Design review of a minibinder against an Actinomycetes ParA family protein

Target sequence: MTTNEPFDRTGLDRVVALVNGKGGVLKTTLTANLGGLLAVSGWRVLLVDFDPQGNLGLDLGYRHTAKVDDDGMGMAQSLMFGAPLMPVKDIRPNLDVVPGGLHLDQAAAGLVSLAGKDARRAKLALAAALSPVADQYDIIFIDCPPGNEPLQLAALGAAAQIIVPTKTGPWRTRGPTGSRQAP

Starting binder: MKKKEMVIFFVMKKGTRPVVVFFEVDADDYDEEELRKLALEEYHRRTGDKDDEGVELVVIKIPIN

The two are predicted to dock like this:
Amino acid sequence: MTTNEPFDRTGLDRVVALVNGKGGVLKTTLTANLGGLLAVSGWRVLLVDFDPQGNLGLDLGYRHTAKVDDDGMGMAQSLMFGAPLMPVKDIRPNLDVVPGGLHLDQAAAGLVSLAGKDARRAKLALAAALSPVADQYDIIFIDCPPGNEPLQLAALGAAAQIIVPTKTGPWRTRGPTGSRQAP
Amino acid sequence: MKKKEMVIFFVMKKGTRPVVVFFEVDADDYDEEELRKLALEEYHRRTGDKDDEGVELVVIKIPIN
Repeated sequence: MTTNEPFDRTGLDRVVALVNGKGGVLKTTLTANLGGLLAVSGWRVLLVDFDPQGNLGLDLGYRHTAKVDDDGMGMAQSLMFGAPLMPVKDIRPNLDVVPGGLHLDQAAAGLVSLAGKDARRAKLALAAALSPVADQYDIIFIDCPPGNEPLQLAALGAAAQIIVPTKTGPWRTRGPTGSRQAP
Repeated sequence: MKKKEMVIFFVMKKGTRPVVVFFEVDADDYDEEELRKLALEEYHRRTGDKDDEGVELVVIKIPIN
């Protein structure tokens, strides 16, 4: 997308970001589990590992594999240079992934530089990267880093909905009535 | 003090945007069928889509202390 044209936001309503979990392991495990459950049910799912640590790849079993794990390079090139985003197809049936990894640190530095010139474009960089592929999926999850403000802002600029796991206790079930939306 | 949990519904339908609805509840004191009804009503409100054919609710529960 050129700098002088609006990018197409069609399909970004399917983007859900997971943010601010204690010790990214729970949030990342939740991302992997939600993606897996929806994919097994027949929904087309994209998981975006937006963390320089690449922990989603550990949960999904592809971390440090040469065939799948590009250490975040493809995403970094899309954010910094506008290269087409190329999700890795079918790491499970109906489940595609964009790997995270160390190149996202370079992308974060690039977003800081871009923000100095065009703050809106920096905040929308991930949205612009996802827009051309979004219609291939029924839902897209972004596994946000626990820190790294430039990446967090880009994720918020792409997401239509946000899940904020605010507590980390043992997982349990049951009970009736009560509602509250997290901010 | 009662233990809490977050109940998250993904309301999914082909051709419409997914809707995420979550509730903070007392873990031993809620009716999941009532929450499913509320989540579906929220889906109708947010999307304007009243046609429930093809709608699936995927649920996950997260304990909160």

All structures and effects on binding described here were computed, not measured.

Step 1. F23→S + D29→I + K61→S was made on the starting binder, the first template. Of these binder residues, only F23 on strand 2 had steady contacts, lying against target G178 and S179. The variant was predicted to bind far less readily. None of the new residues held the target and the binder shifted, possibly for want of the aromatic ring.

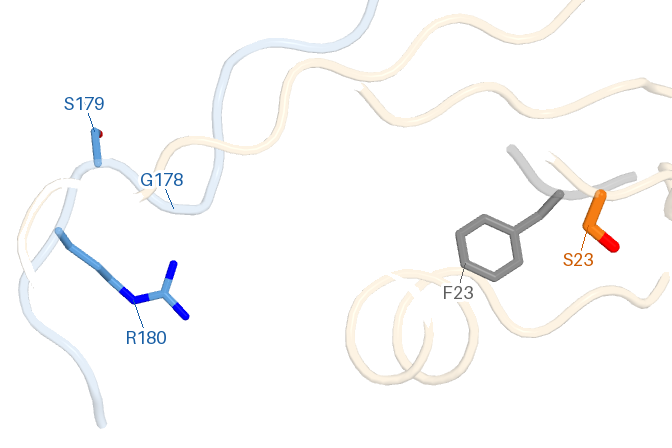
F23→S near target G178, S179 and R180, with the old side chain gray, the new one orange and target residues blue. Each close-up shows one of several predicted models, with close polar atoms joined by dashes; the text goes by what most predictions agree on, which may be fewer bonds.

Step 2. P18→A + V21→P + I60→V changed a loop proline resting on target R14 and I139, a valine grazing target Q181 and an isoleucine on target L34. The modelled interface was much less stable. The binder shifted, and A18 lost target R14 while keeping a backbone hydrogen bond to target Q161. Proline lacks a backbone NH, so P21 may also have disturbed strand 2.

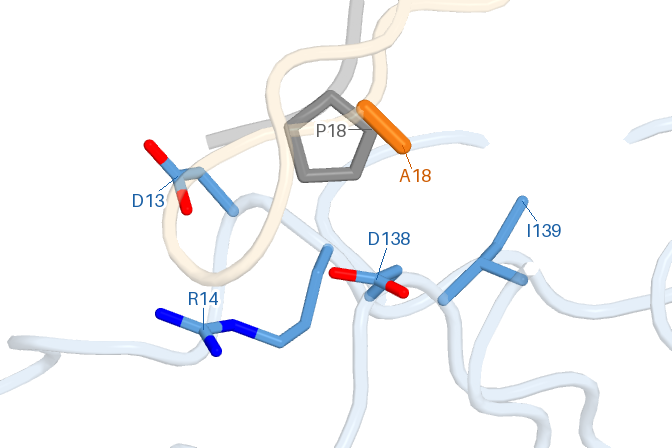
P18→A beside target D13, R14, D138 and I139.

Step 3. E5→L + M12→Q + A27→I involved one interface residue, M12 on strand 1, which sat among target L38, W43, D138 and I139. Set against the template, the variant was a far weaker predicted binder. It could not be placed reliably, perhaps because a polar amide suited that largely nonpolar pocket poorly.

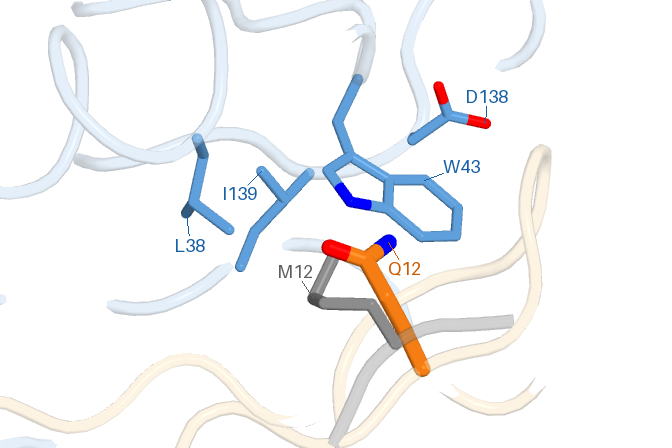
M12→Q, overlaid on the template's pose, among target L38, W43, D138 and I139.

Step 4. F10→W + V58→R replaced a strand 1 ring lying on target L34, I139, F141 and I163, and a strand 3 valine on target L38. The prediction was for much weaker binding than the template's. No dependable arrangement emerged. Either the larger ring or a charge beside the hydrophobic patch could have been responsible.

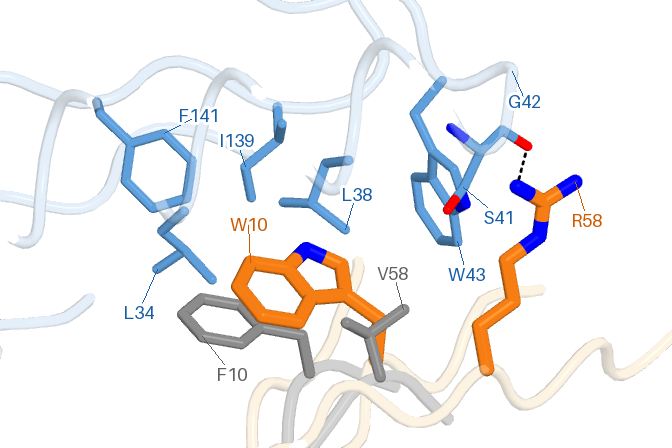
F10→W + V58→R near target L34, L38, W43, I139 and F141.

Step 5. R17→P + I64→L altered two loop residues, the first against target D13 and the second just reaching target K167. The binder was now predicted to bind more readily and became the template. P17 stayed on target D13, and in a shifted pose binder L64, M6 and I8 all met target W171. Binder F22 gained target I163, while binder V20 left target V16 and I163. Covering the tryptophan or stiffening the loop may have helped.

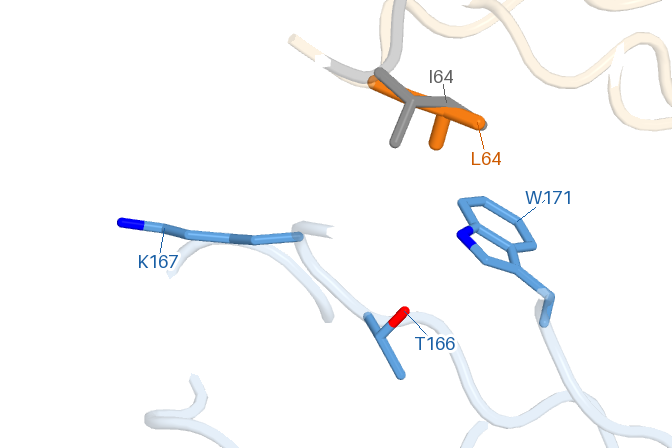
I64→L near target T166, K167 and W171, with the old binder overlaid on the new pose.

Step 6. P18→Y + L64→W put large aromatics where proline had met target R14 and I139, and leucine target W171. The computed interface was far less stable. The binder's position became uncertain, suggesting that at least one site could not take the bulk, or that the loop needed its proline.

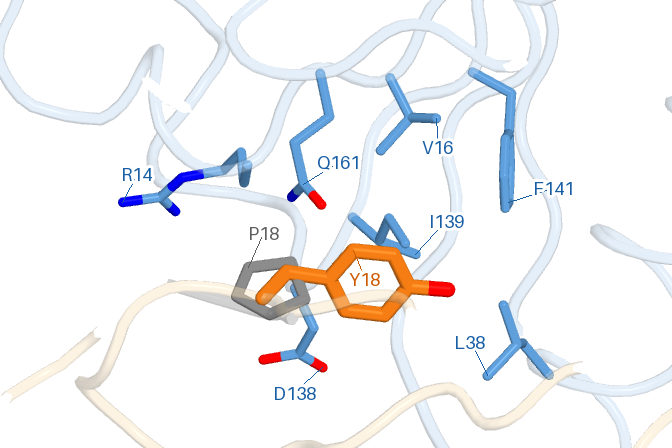
P18→Y, overlaid on the template's pose, near target R14, V16, I139 and Q161.

Step 7. M12→D + R46→K + I62→L changed the pocket methionine, a helix arginine hydrogen-bonded to target Q161, and a strand 3 isoleucine on target L30 and W171. The variant was predicted to be a much weaker binder than the template. No convincing complex formed. A likely cost was burying a carboxylate next to the similarly charged target D138.

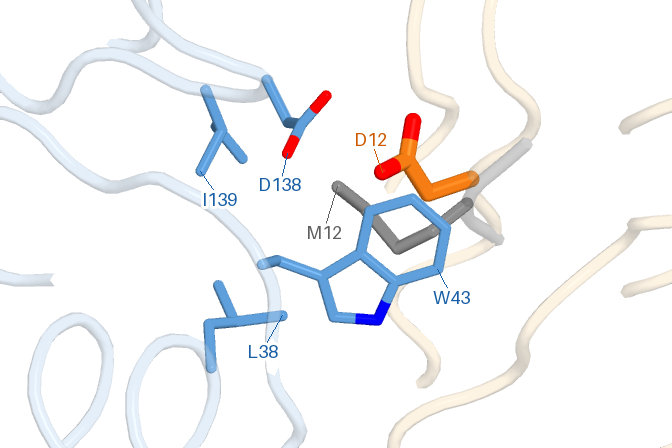
M12→D, overlaid on the template's pose, among target L38, W43, D138 and I139.

Step 8. F10→H + I62→V exchanged the ring on target L34, L38, I139 and F141, and shortened the residue on target L30 and W171. In the model, the variant seemed to bind far less strongly. Its placement was unresolved, but polar histidine was plausibly a poor match for a wholly hydrophobic site.

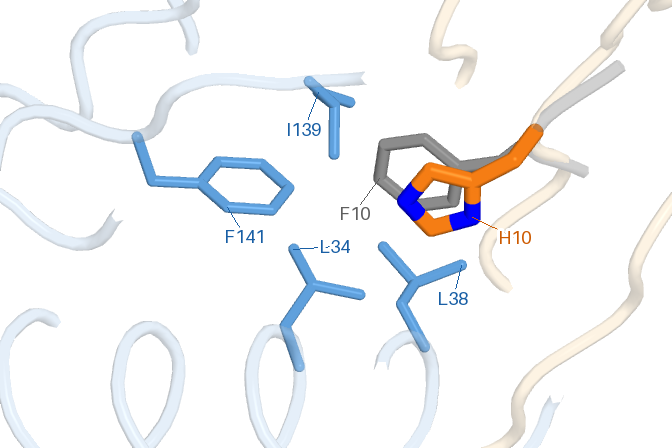
F10→H among target L34, L38, I139 and F141.

Step 9. M12→Y + P17→R replaced the methionine beside target W43 and restored arginine where proline touched target D13. The binder was expected to engage much less readily. It found no reliable position. Tyrosine may have been too rigid for the pocket, and the reversion may have loosened the loop.

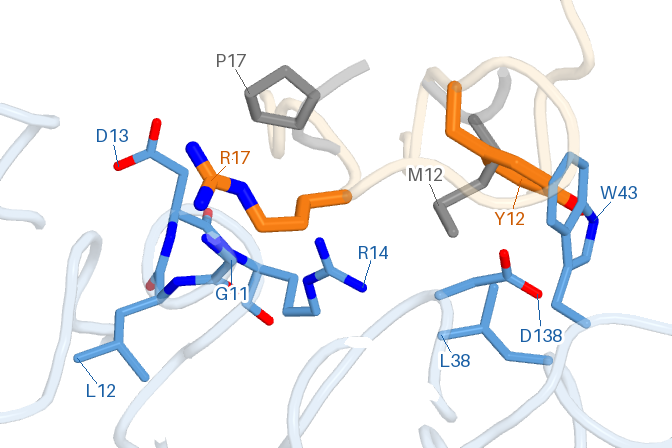
M12→Y + P17→R, overlaid on the template's pose, near target D13, R14, L38, W43 and D138.

Step 10. L38→Q changed the binder's own L38, a helix residue without lasting target contact. The predicted interface was about as stable as before, and the template was kept. The glutamine also stayed clear of the target, which probably explained the tolerance.

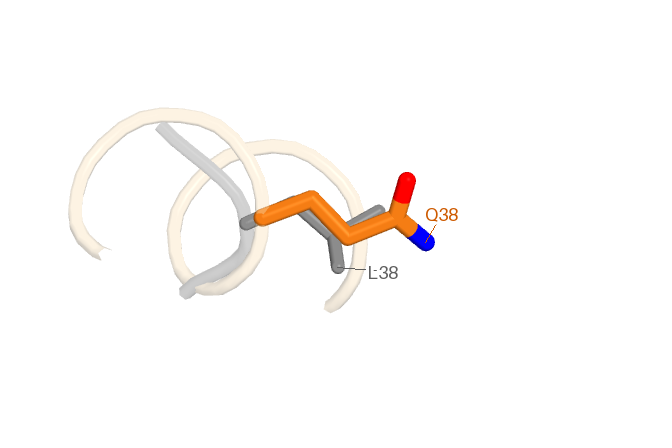
Binder L38→Q, with no target residue near enough to draw.

Step 11. P17→L + V19→I altered the proline on target D13 and a strand 2 valine brushing target Q161. Compared with the template, this was a far weaker binder in the prediction. Both contacts persisted and binder V58 gained target L37, so the contacts did not explain the drop. Lost loop rigidity was one possibility.

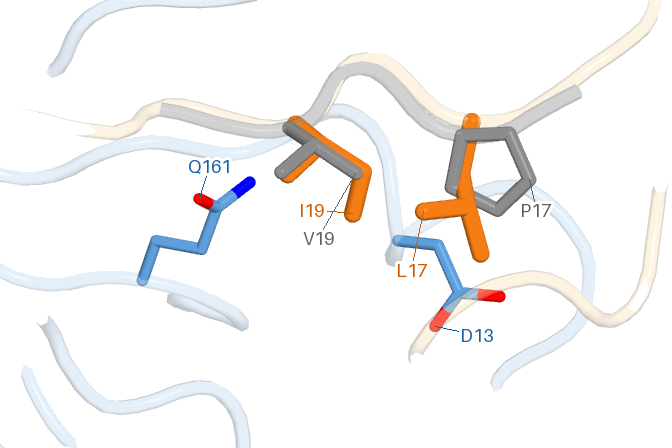
P17→L + V19→I beside target D13 and Q161.

Step 12. I60→H replaced a strand 3 residue lying across target L34 and L37. The variant appeared in the model to bind more strongly, and this single swap was carried forward. H60 kept both leucines and binder V58 gained target L37, although binder V20 and R46 lost contacts with target Q161, and binder F22 left target I163. A flat, partly polar ring may have suited this spot on the target helix, but the contacts gave no clear reason.

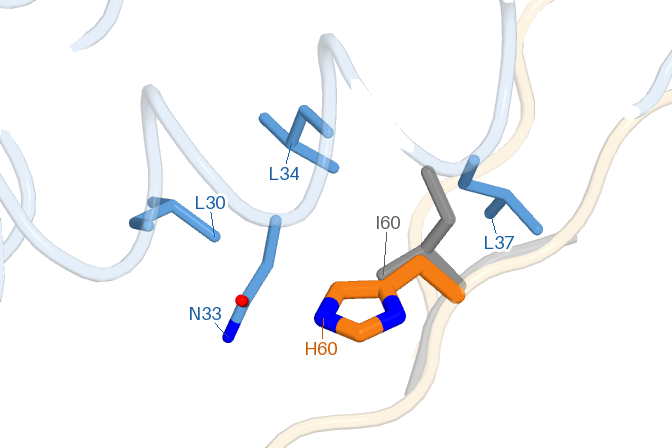
I60→H beside target L30, N33, L34 and L37.

Step 13. M12→F + L64→P changed the methionine among target L38, W43, D138 and I139, and the leucine on target W171. The binder was now computed to bind far less readily. P64 let go of the target, and binder F12 and K14 no longer lay against target D138. Either the lost tryptophan contact or a stiff ring replacing flexible methionine could have been costly.

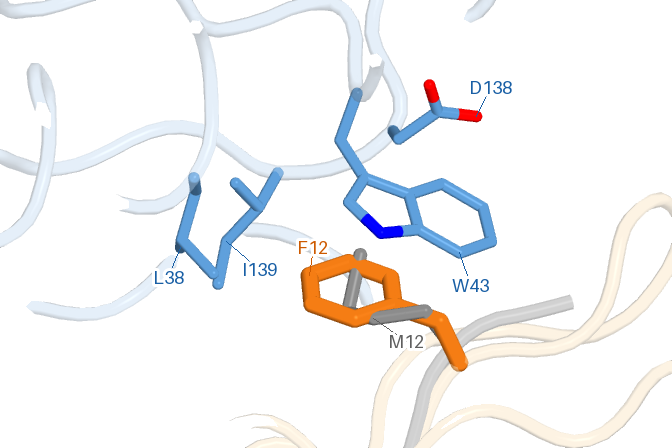
M12→F among target L38, W43, D138 and I139.

Step 14. V20→I + R46→Q + I62→V changed a valine with a backbone hydrogen bond to target Q161, an arginine skimming target G178, and the isoleucine on target L30 and W171. The modelled interface was more stable, and the variant became the template. I20 lay against target V16 and Q161, binder F22 regained target I163, V62 kept only target W171, and Q46 remained peripheral. Fuller packing along strand 2 was a plausible cause, though no swap was tested alone.

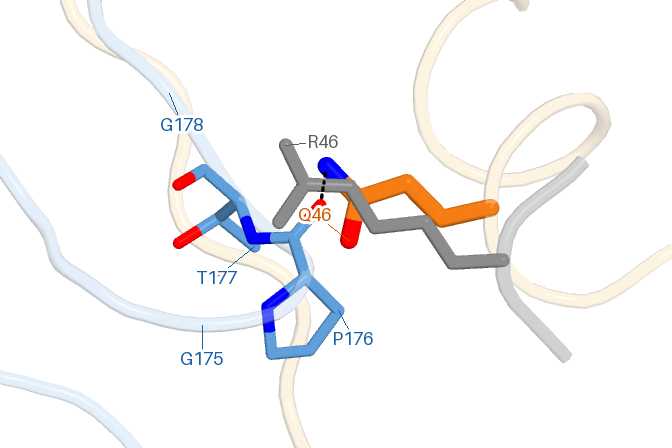
R46→Q near target G175, P176, T177 and G178.

Step 15. E24→V replaced a strand 2 glutamate that only grazed target G169. The variant was a weaker predicted binder than the template. V24 nonetheless met target P170 and formed a backbone-to-backbone hydrogen bond with target R180, so the contacts left the loss unexplained.

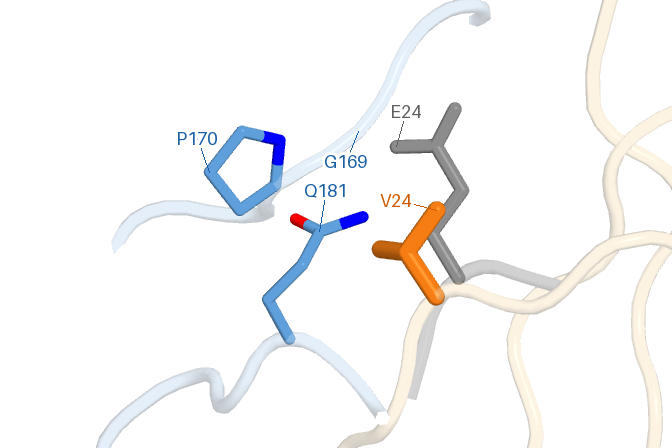
E24→V near target G169, P170 and Q181.

Step 16. M6→F + F10→L + E24→L altered the methionine on target W171, the ring in the hydrophobic patch and the glutamate near target G169. The variant seemed, by prediction, to bind less strongly. F6 added target G169 and P170, but binder L64 lost target W171, and L24 held nothing. L10 kept target L34 and L38 without reaching I139 and F141, suggesting that it underfilled the site.

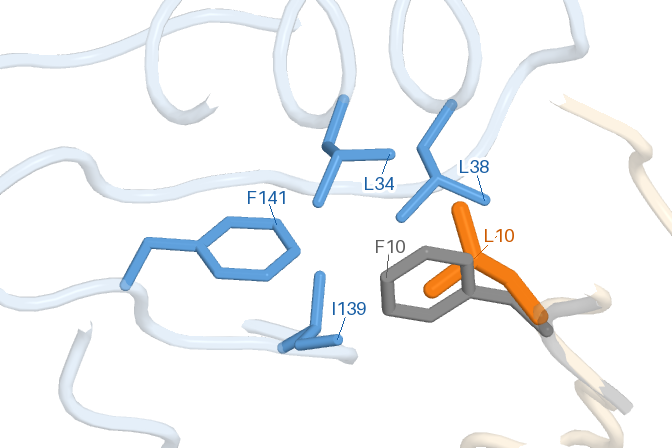
F10→L among target L34, L38, I139 and F141.

Step 17. M6→L + E56→Q + V58→T changed the methionine on target W171, a glutamate hydrogen-bonded to target W43, and the valine on target L37 and L38. The binder was expected to bind less readily. All kept their packing partners, but Q56 lost the hydrogen bond. That loss, or threonine's hydroxyl against the leucines, may have been the cost.

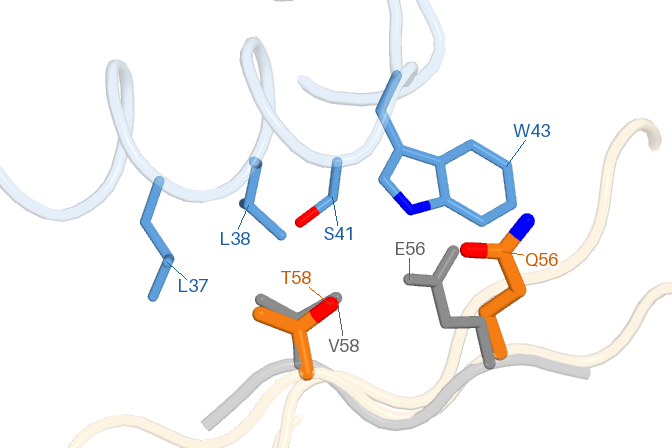
E56→Q + V58→T beside target L37, L38, S41 and W43.

Step 18. L38→W + E42→R changed the binder's helix, where the leucine had no steady partner and the glutamate just brushed target R180. The computed interface was about as stable as before, so the template stood. Neither new residue engaged the target, consistent with both lying outside the binding face.

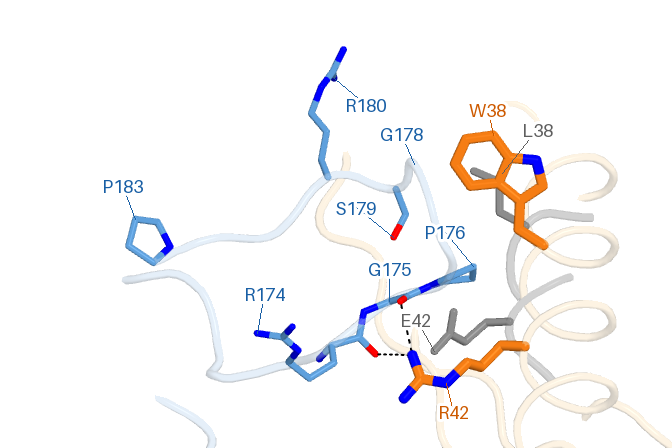
Binder L38→W + E42→R, with target R174, P176, S179 and R180.

The best design was the template from step 14, predicted to bind far better than the start and with a confidently modelled interface. It carried R17→P + V20→I + R46→Q + I60→H + I62→V + I64→L.

Final binder: MKKKEMVIFFVMKKGTPPVIVFFEVDADDYDEEELRKLALEEYHRQTGDKDDEGVELVVHKVPLN

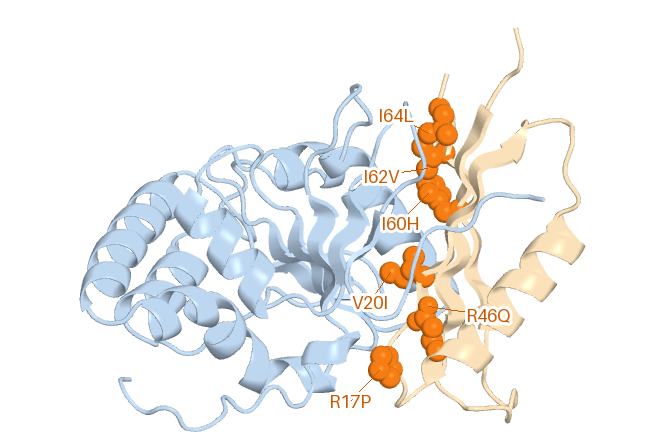
The final complex, with the target pale blue, the binder pale orange and side chains that differ from the start as orange spheres.

The predictions favored a largely hydrophobic sheet face, with binder F10 on target L34, L38, I139 and F141, and flexible binder M12 among target L38, W43 and I139. Every variant replacing either fared worse, though always alongside other swaps. Nonpolar binder M6, I8, V62 and L64 gathered around target W171, joined by binder F22, while binder I20 reached target V16. Histidine at binder position 60, over target L34 and L37, was the only gain traced to a single swap.

The favored design also had prolines at binder positions 17 and 18, nonpolar binder V58 on target L37 and L38, a salt bridge from binder K14 to target D138, and a hydrogen bond from binder E56 to target W43. Binder helix positions 38 and 42 tolerated change without benefit. On the binder, the predictions argued against polar or aromatic residues at 12, polar, smaller or larger ones at 10, removing the loop prolines, and making E24 hydrophobic.